The surface of the bacterial hydrogenase maturation factor HypA that this minibinder covers has two parts: the edge of a beta strand at the end of the chain, and the side of a neighboring helix.

Here is the target: MHELGVVFHIMDNLEKVAEENQVKGISKVVLELGEVSTVIESYLQNCWKWAIKKRELFAEAELAVEQLPAVTYCEGCGQTYPTVEYGKICPYCQSPDTWLLQGNEFNIKEIEVY

And here is the 64-residue starting binder: GTFEIEIRIPYEDPKPGAEKPSKKELLAIAKERGIKNILDVSLRPRKPGDTKHYYIVVKVLKKQ

Predicted complex (target, then binder):
């Protein structure tokens, strides 16, 4: 499953952070997930619940996901618009010269430790 | 490309109503716990208006 590999990547990175910062346990992980990213949150959460049983650092750790809205910028008129609603073509000037400003993020934002 | 991550440490004010820890004191707490590469520390209520239960929020630079 694509999402299981994503979970392992998160945990590997956080294990490095924990080693560098003498963190003995993580109680919560907060991710930023863009609205048009390929990661499916419900699958990610299921994978997380399984994976935390395998690694002591994450025993009973909560995974929280903050979704970032997808926003597109139009070079034709300089305005921004919601990506999911309108797609590639600017709804204001009909220019196809647009690009994603925000919405494909996948970041570890913060952790809570004990 | 530098990466920043926030580490939140539960903190309870041992003397509610007294002076809150200074930035220098918060930094010392973070360092005593072994946190390295600290960009900033601050004290954040766990919920709006909470005067007793806080997080020590430590911004750290993640390795590239």
């Amino acid at each position: 499953m694509h999402e299981l590999g994503v979970v392992f990547h998160i945990m590997d990175n956080l294990e490095k952070v924990a080693e560098e910062n003498q963190v003995k346990g993580i109680s919560k992980v907060v991710l930023e997930l863009g609205e048009v990213s390929t990661v499916i949150e419900s699958y990610l959460q299921n994978c997380w619940k399984w994976a935390i049983k395998k690694r002591e650092l994450f025993a009973e750790a909560e995974l929280a996901v903050e979704q970032l809205p997808a926003v597109t910028y139009c070079e034709g008129c300089g305005q921004t618009y919601p990506t999911v609603e309108y797609g590639k073509i600017c709804p204001y000037c009909q220019s196809p010269d647009t690009w994603l400003l925000q919405g494909n993020e996948f970041n570890i934002k913060e952790i809570e430790v004990y | 490309g530098t990466f920043e991550i926030e580490i939140r440490i539960p903190y309870e004010d041992p003397k509610p109503g007294a002076e809150k820890p200074s930035k220098k004191e918060l930094l010392a707490i973070a360092k005593e716990r072994g946190i390295k590469n600290i960009l900033d520390v601050s004290l954040r209520p766990r919920k709006p208006g909470d005067t007793k239960h806080y997080y020590i929020v430590v911004k750290v630079l993640k390795k590239q």

The binder's first strand pairs with the target strand running from I108 to V113, while a loop and the end of its third strand meet the target helix between N13 and N21. Each round makes one mutation in the running best and is compared with it. All the structures are computational predictions, and the outcomes are calculated from their interfaces rather than measured.

For I9M, predicted binding to the target is steady. In the binder's first strand, isoleucine only grazes the target's V113, and methionine does the same. A hydrogen bond from the binder's R33 to the backbone of the target's Y114 disappears at no evident cost. A tie leaves the running best in place, so the starting design stays.

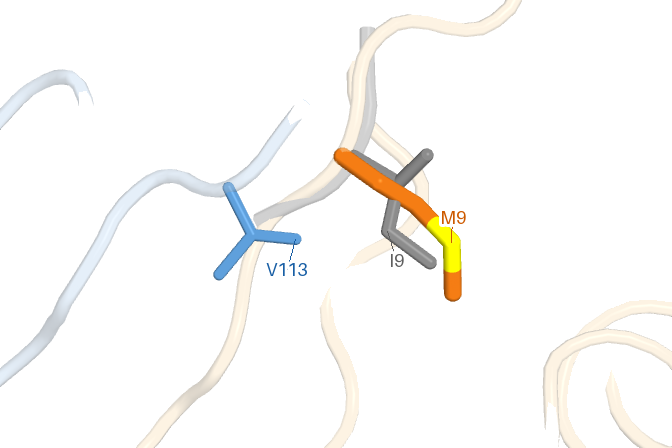
I9M beside the target's V113, with the old side chain in gray, the new one in orange and target residues in blue. These views use one predicted model apiece and draw its polar contacts as dashes; the text counts only contacts that most of the models share.

What K63R does, basically, is leave predicted binding as it was. The lysine, at the end of the binder's third strand, just brushes the target's E20, and arginine finds no lasting partner. There seems to be little here to gain or lose.

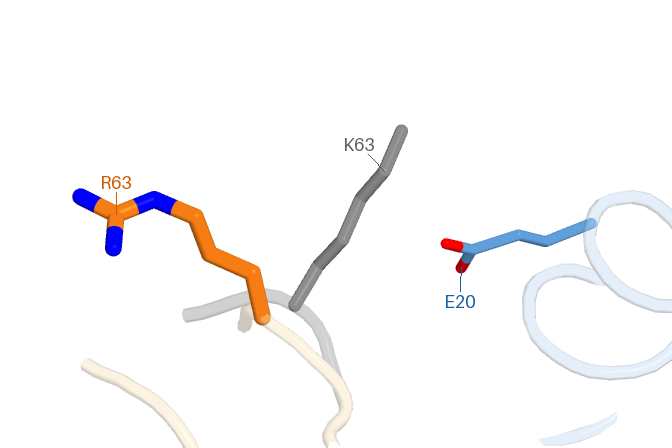
K63R near the target's E20.

The computed verdict on I5R is an impaired binder. The isoleucine in the first strand rests against the target's I108, one hydrophobic side chain on another. With arginine, the binder can't be placed reliably, so there are no new contacts to read. A charged group is probably a poor match for this greasy spot.

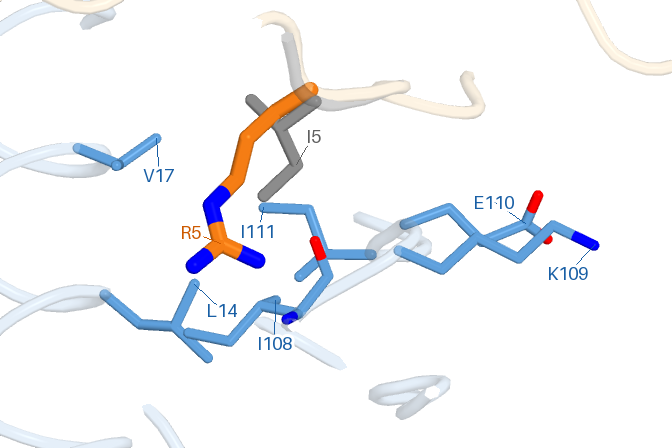
I5R laid onto the earlier design's pose, among target residues including L14, V17, I108 and I111.

I5E in the binder weakens predicted binding to the target. Glutamate replaces the same hydrophobic contact with a negative charge, and again the binder's position becomes uncertain. Since both signs of charge fare badly, the likely problem is the loss of a nonpolar side chain. I5 stays.

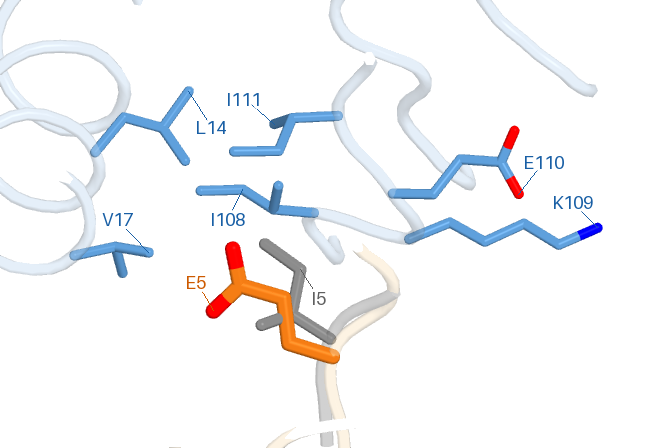
I5E laid onto the earlier design's pose, with the target's L14, V17 and I108 through I111.

After Y55W, the predicted affinity for the target is higher. The tyrosine, in the binder's third strand, lies against the target's E112 and hydrogen-bonds to it. Tryptophan gives up the bond but keeps the contact, and its broader ring may cover the glutamate better. The binder's R8 also no longer sits near the target's K28, which could ease repulsion between positive charges. Y55W joins the running best.

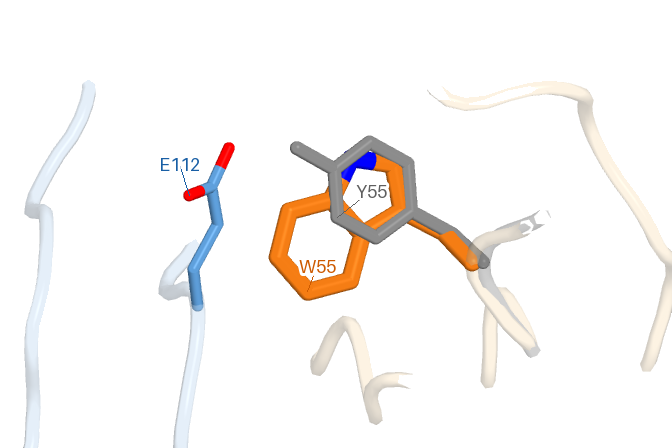
Y55W beside the target's E112.

For the G34S variant, binding is expected to deteriorate sharply. This glycine sits in a binder loop that skims the target's E20, N21 and Q22, where the helix ends. Serine leaves the complex without a dependable arrangement. Glycine fits tight spaces and allows backbone angles that other residues resist, and either property could matter here.

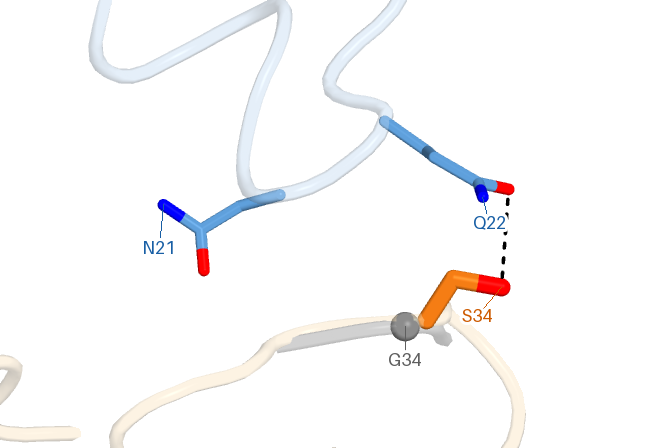
G34S with the target's N21 and Q22.

For D13L, modelled binding holds about level. Neither aspartate nor leucine in this binder loop keeps any contact with the target, which probably explains why so large a change in chemistry goes unnoticed.

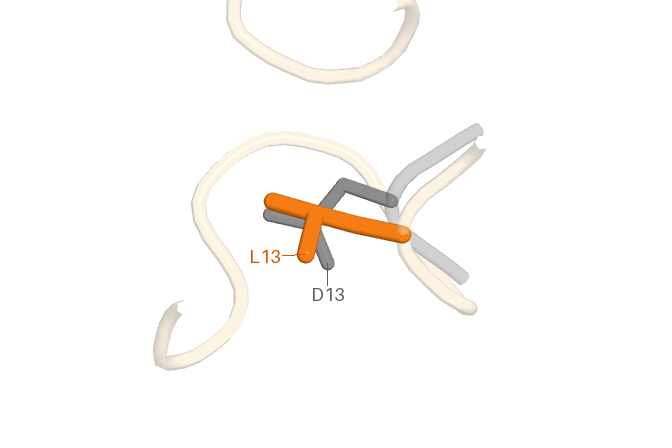
D13L, with no target residue close enough to draw.

What E6D does is boost predicted binding. In the binder's first strand, both residues make backbone hydrogen bonds to the target's K109 and I111, and both lie against its E110, negative charge beside negative charge. The contacts therefore don't explain the gain, though the shorter aspartate may fit more comfortably. The running best now carries Y55W and E6D.

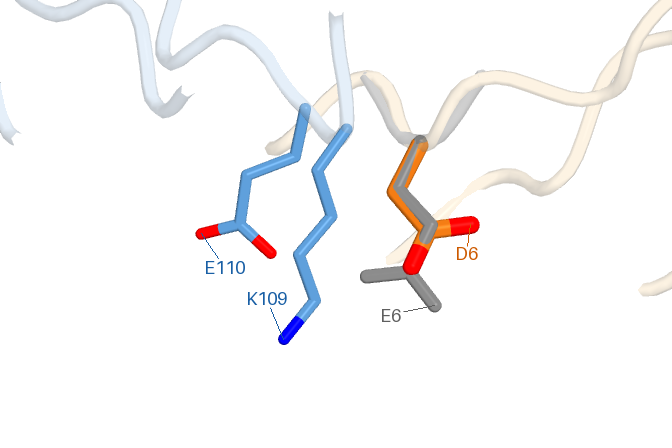
E6D across from the target's K109 and E110.

For D6W, the predicted verdict is a badly impaired binder. Tryptophan keeps the backbone bonds and the contact with the target's E110, and it removes the pairing of like charges there. Elsewhere, the binder's P10 loses touch with the target's Y114, and the binder's R8 gains a salt bridge to the target's E112 while coming near its K28. One reading is that the bulky ring unsettles the fit along the strand.

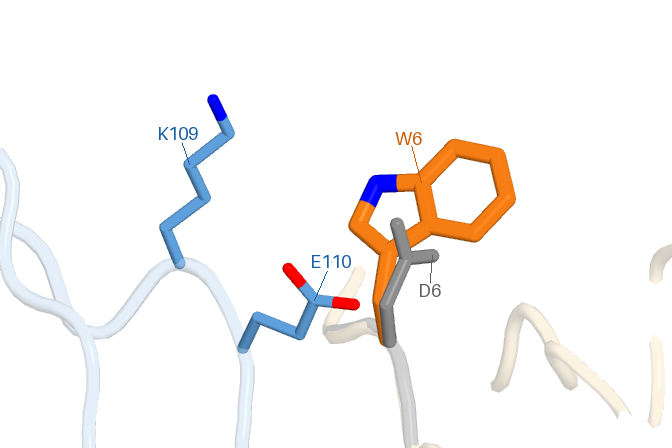
D6W with the target's K109 and E110.

R8K leaves computed binding much as it is. This first-strand arginine makes backbone hydrogen bonds to the target's I111 and V113 and lies across its E110 and E112, with a salt bridge to E110. Lysine keeps all that and adds a bridge to E112, while the binder's P10 comes away from the target's Y114. Either positive side chain seems to suit this acidic patch, and R8 stays.

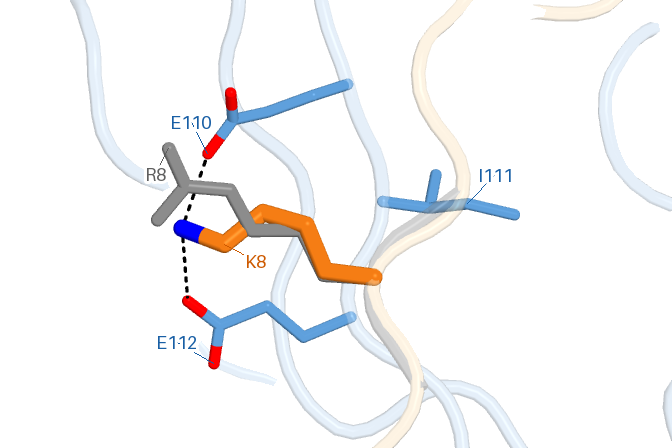
R8K alongside the target's E110, I111 and E112.

After R44E, the expected affinity is about the same. The mutation reverses a charge in the binder's second strand, but neither side chain engages the target consistently, so the interface presumably feels little of it.

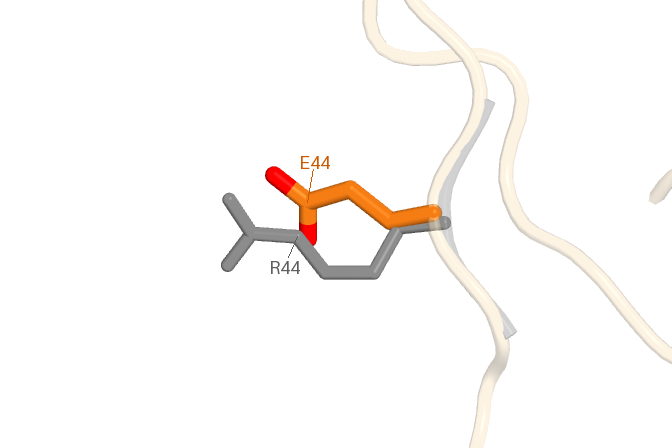
R44E, with no target residue near enough to appear.

For the I9V variant, binding is predicted to deteriorate. Valine, like isoleucine, makes only glancing contact with the target's V113. The binder's R8 gains a salt bridge to the target's E112 and its P10 loses the target's Y114, but similar shifts came with R8K at no cost. Since methionine is tolerated here, valine may simply be too small to support this end of the strand.

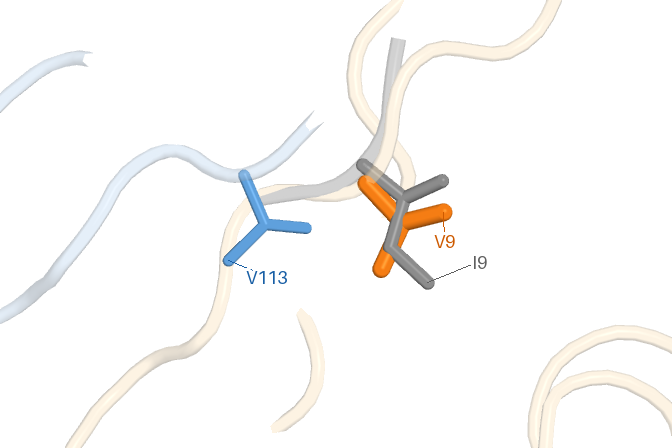
I9V beside the target's V113.

For I5K, predicted binding is far lower. In the running best, the isoleucine nestles against the target's I108 and E110, whereas the lysine variant has no trustworthy placement. Lysine thus joins arginine and glutamate in suggesting that this position needs to stay hydrophobic.

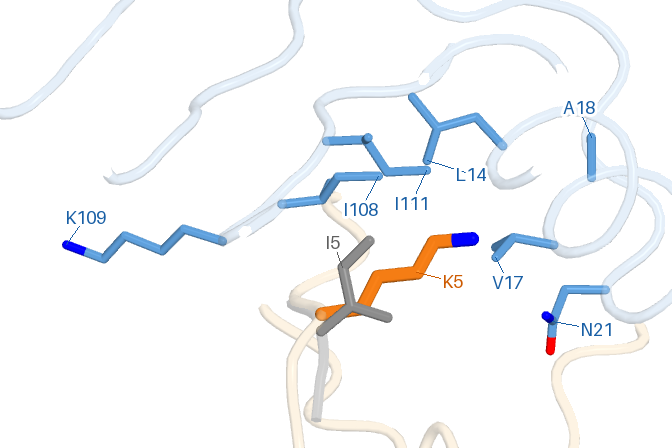
I5K laid onto the earlier design's pose, among target residues including L14, V17, I108 and I111.

What D6L does is reduce modelled binding. Leucine preserves the backbone bonds and the contact with the target's E110, without aspartate's negative charge. The binder's R8 and R44 gain salt bridges to the target's E112 and E110 respectively, though R8 also nears the target's K28. Taken with glutamate and tryptophan, this suggests that a short, polar side chain matters more here than avoiding a like charge. D6 stays.

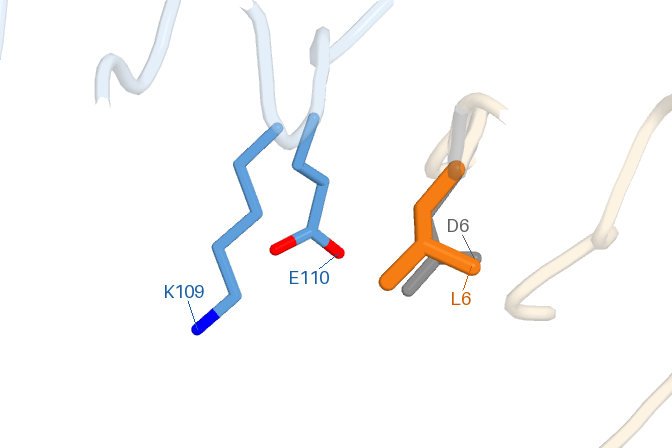
D6L across from the target's K109 and E110.

The computed verdict on G34L is a severely impaired binder. Where glycine lets the loop pass lightly over the end of the target helix, leucine leaves the binder's position unresolved. Small, polar serine and larger, greasy leucine both do badly, so the loop probably depends on having no side chain here.

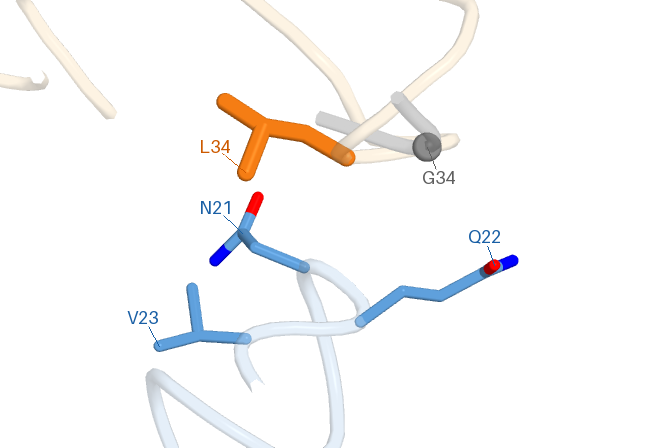
G34L laid onto the earlier design's pose, with the target's N21, Q22 and V23.

I35A in the same loop greatly weakens predicted binding. Isoleucine presses against the target's N21, which alanine can hardly reach, and the binder's R33 loses its hydrogen bond to the target's Y114. The binder's R8 and R44 change contacts as they did with D6L. Because the R33 bond also vanished harmlessly with I9M, lost bulk in the loop is the likelier cause.

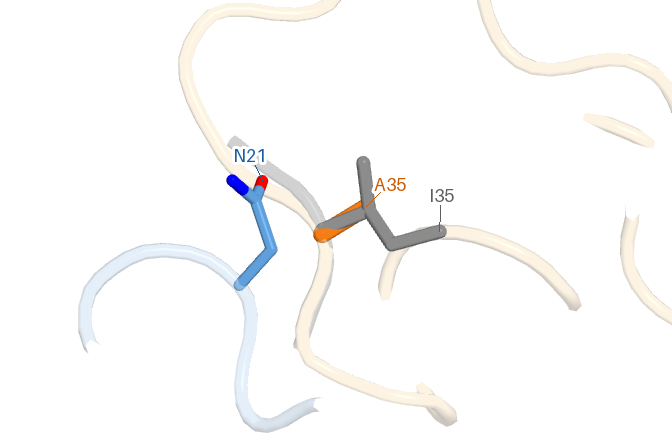
I35A beside the target's N21.

After I35L, the predicted affinity is essentially the same. Leucine sits against the target's N21 just as isoleucine does, which supports the idea that hydrophobic bulk counts for more here than exact branching. The running best keeps I35.

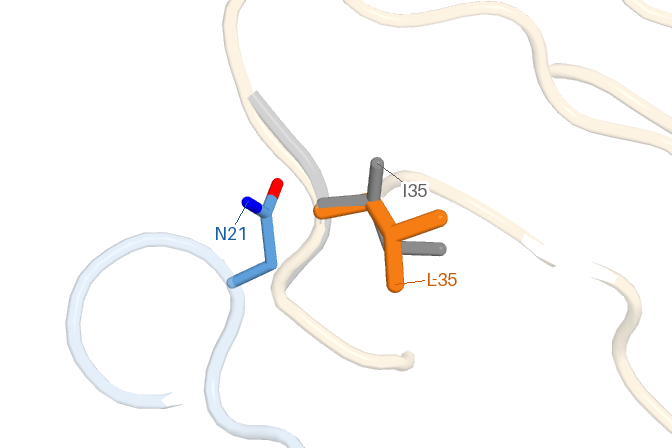
I35L beside the target's N21.

For the K62A variant, binding is expected to improve greatly. In the running best, this third-strand lysine lies against the target's K16 and V17 and forms a salt bridge with its E20. Alanine retains only a light touch on V17, and the binder's P10 loses contact with the target's Y114. Those losses don't explain a gain. Perhaps the long, positive lysine crowds the helix near K16, and trimming it lets the binder settle. K62A is carried forward.

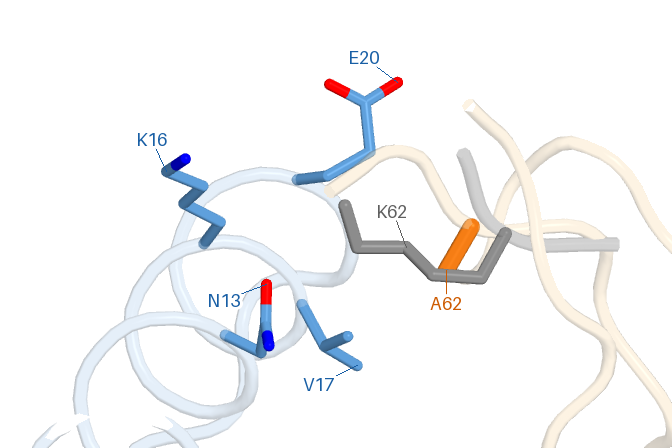
K62A facing the target's N13, K16, V17 and E20.

For H53R, computed binding is steady. Neither histidine nor arginine at this third-strand position makes lasting contact with the target, so the added charge appears to have nothing to act on. H53 stays.

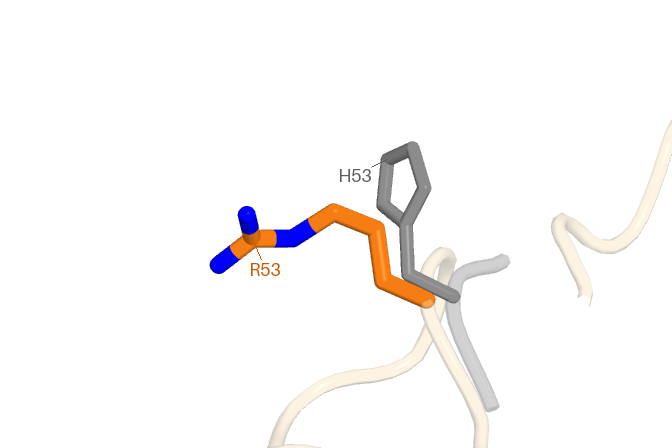
H53R, with no target residue within drawing range.

The best design overall combines E6D, Y55W and K62A. It is predicted to bind far better than the start, and its interface is modelled with confidence.

Its sequence is: GTFEIDIRIPYEDPKPGAEKPSKKELLAIAKERGIKNILDVSLRPRKPGDTKHYWIVVKVLAKQ

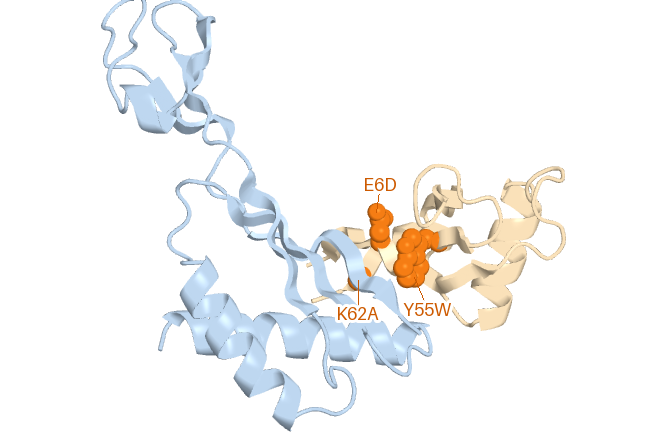
The whole final complex, with the target in pale blue, the binder in pale orange and the side chains that differ from the start as orange spheres.

So what does HypA want from a binder? The predictions favor a strand that pairs with its own, held by backbone hydrogen bonds from binder positions 6 and 8 to the target's K109, I111 and V113. Hydrophobic side chains line one face, with the binder's I5 against the target's I108 and its I7 against I111 and V113. Toward the target's acidic E110 and E112, they favor a short aspartate at binder position 6, arginine or lysine at 8, and tryptophan over tyrosine at 55.

Along the target helix, they favor glycine at binder position 34, isoleucine or leucine at 35, and a small alanine over lysine at 62. The backbone of the binder's K36 hydrogen-bonds to the target's N21, and the binder's F3 and Q64 rest on the target's N13, though none of these was varied.

The changes to avoid in the binder, by these predictions, are a charge at 5, a bulky hydrophobic residue at 6, a side chain at 34, and a smaller residue at 9 or 35. An extra salt bridge is no guarantee of a gain on this surface, where the size and fit of a side chain seem to be the better guide.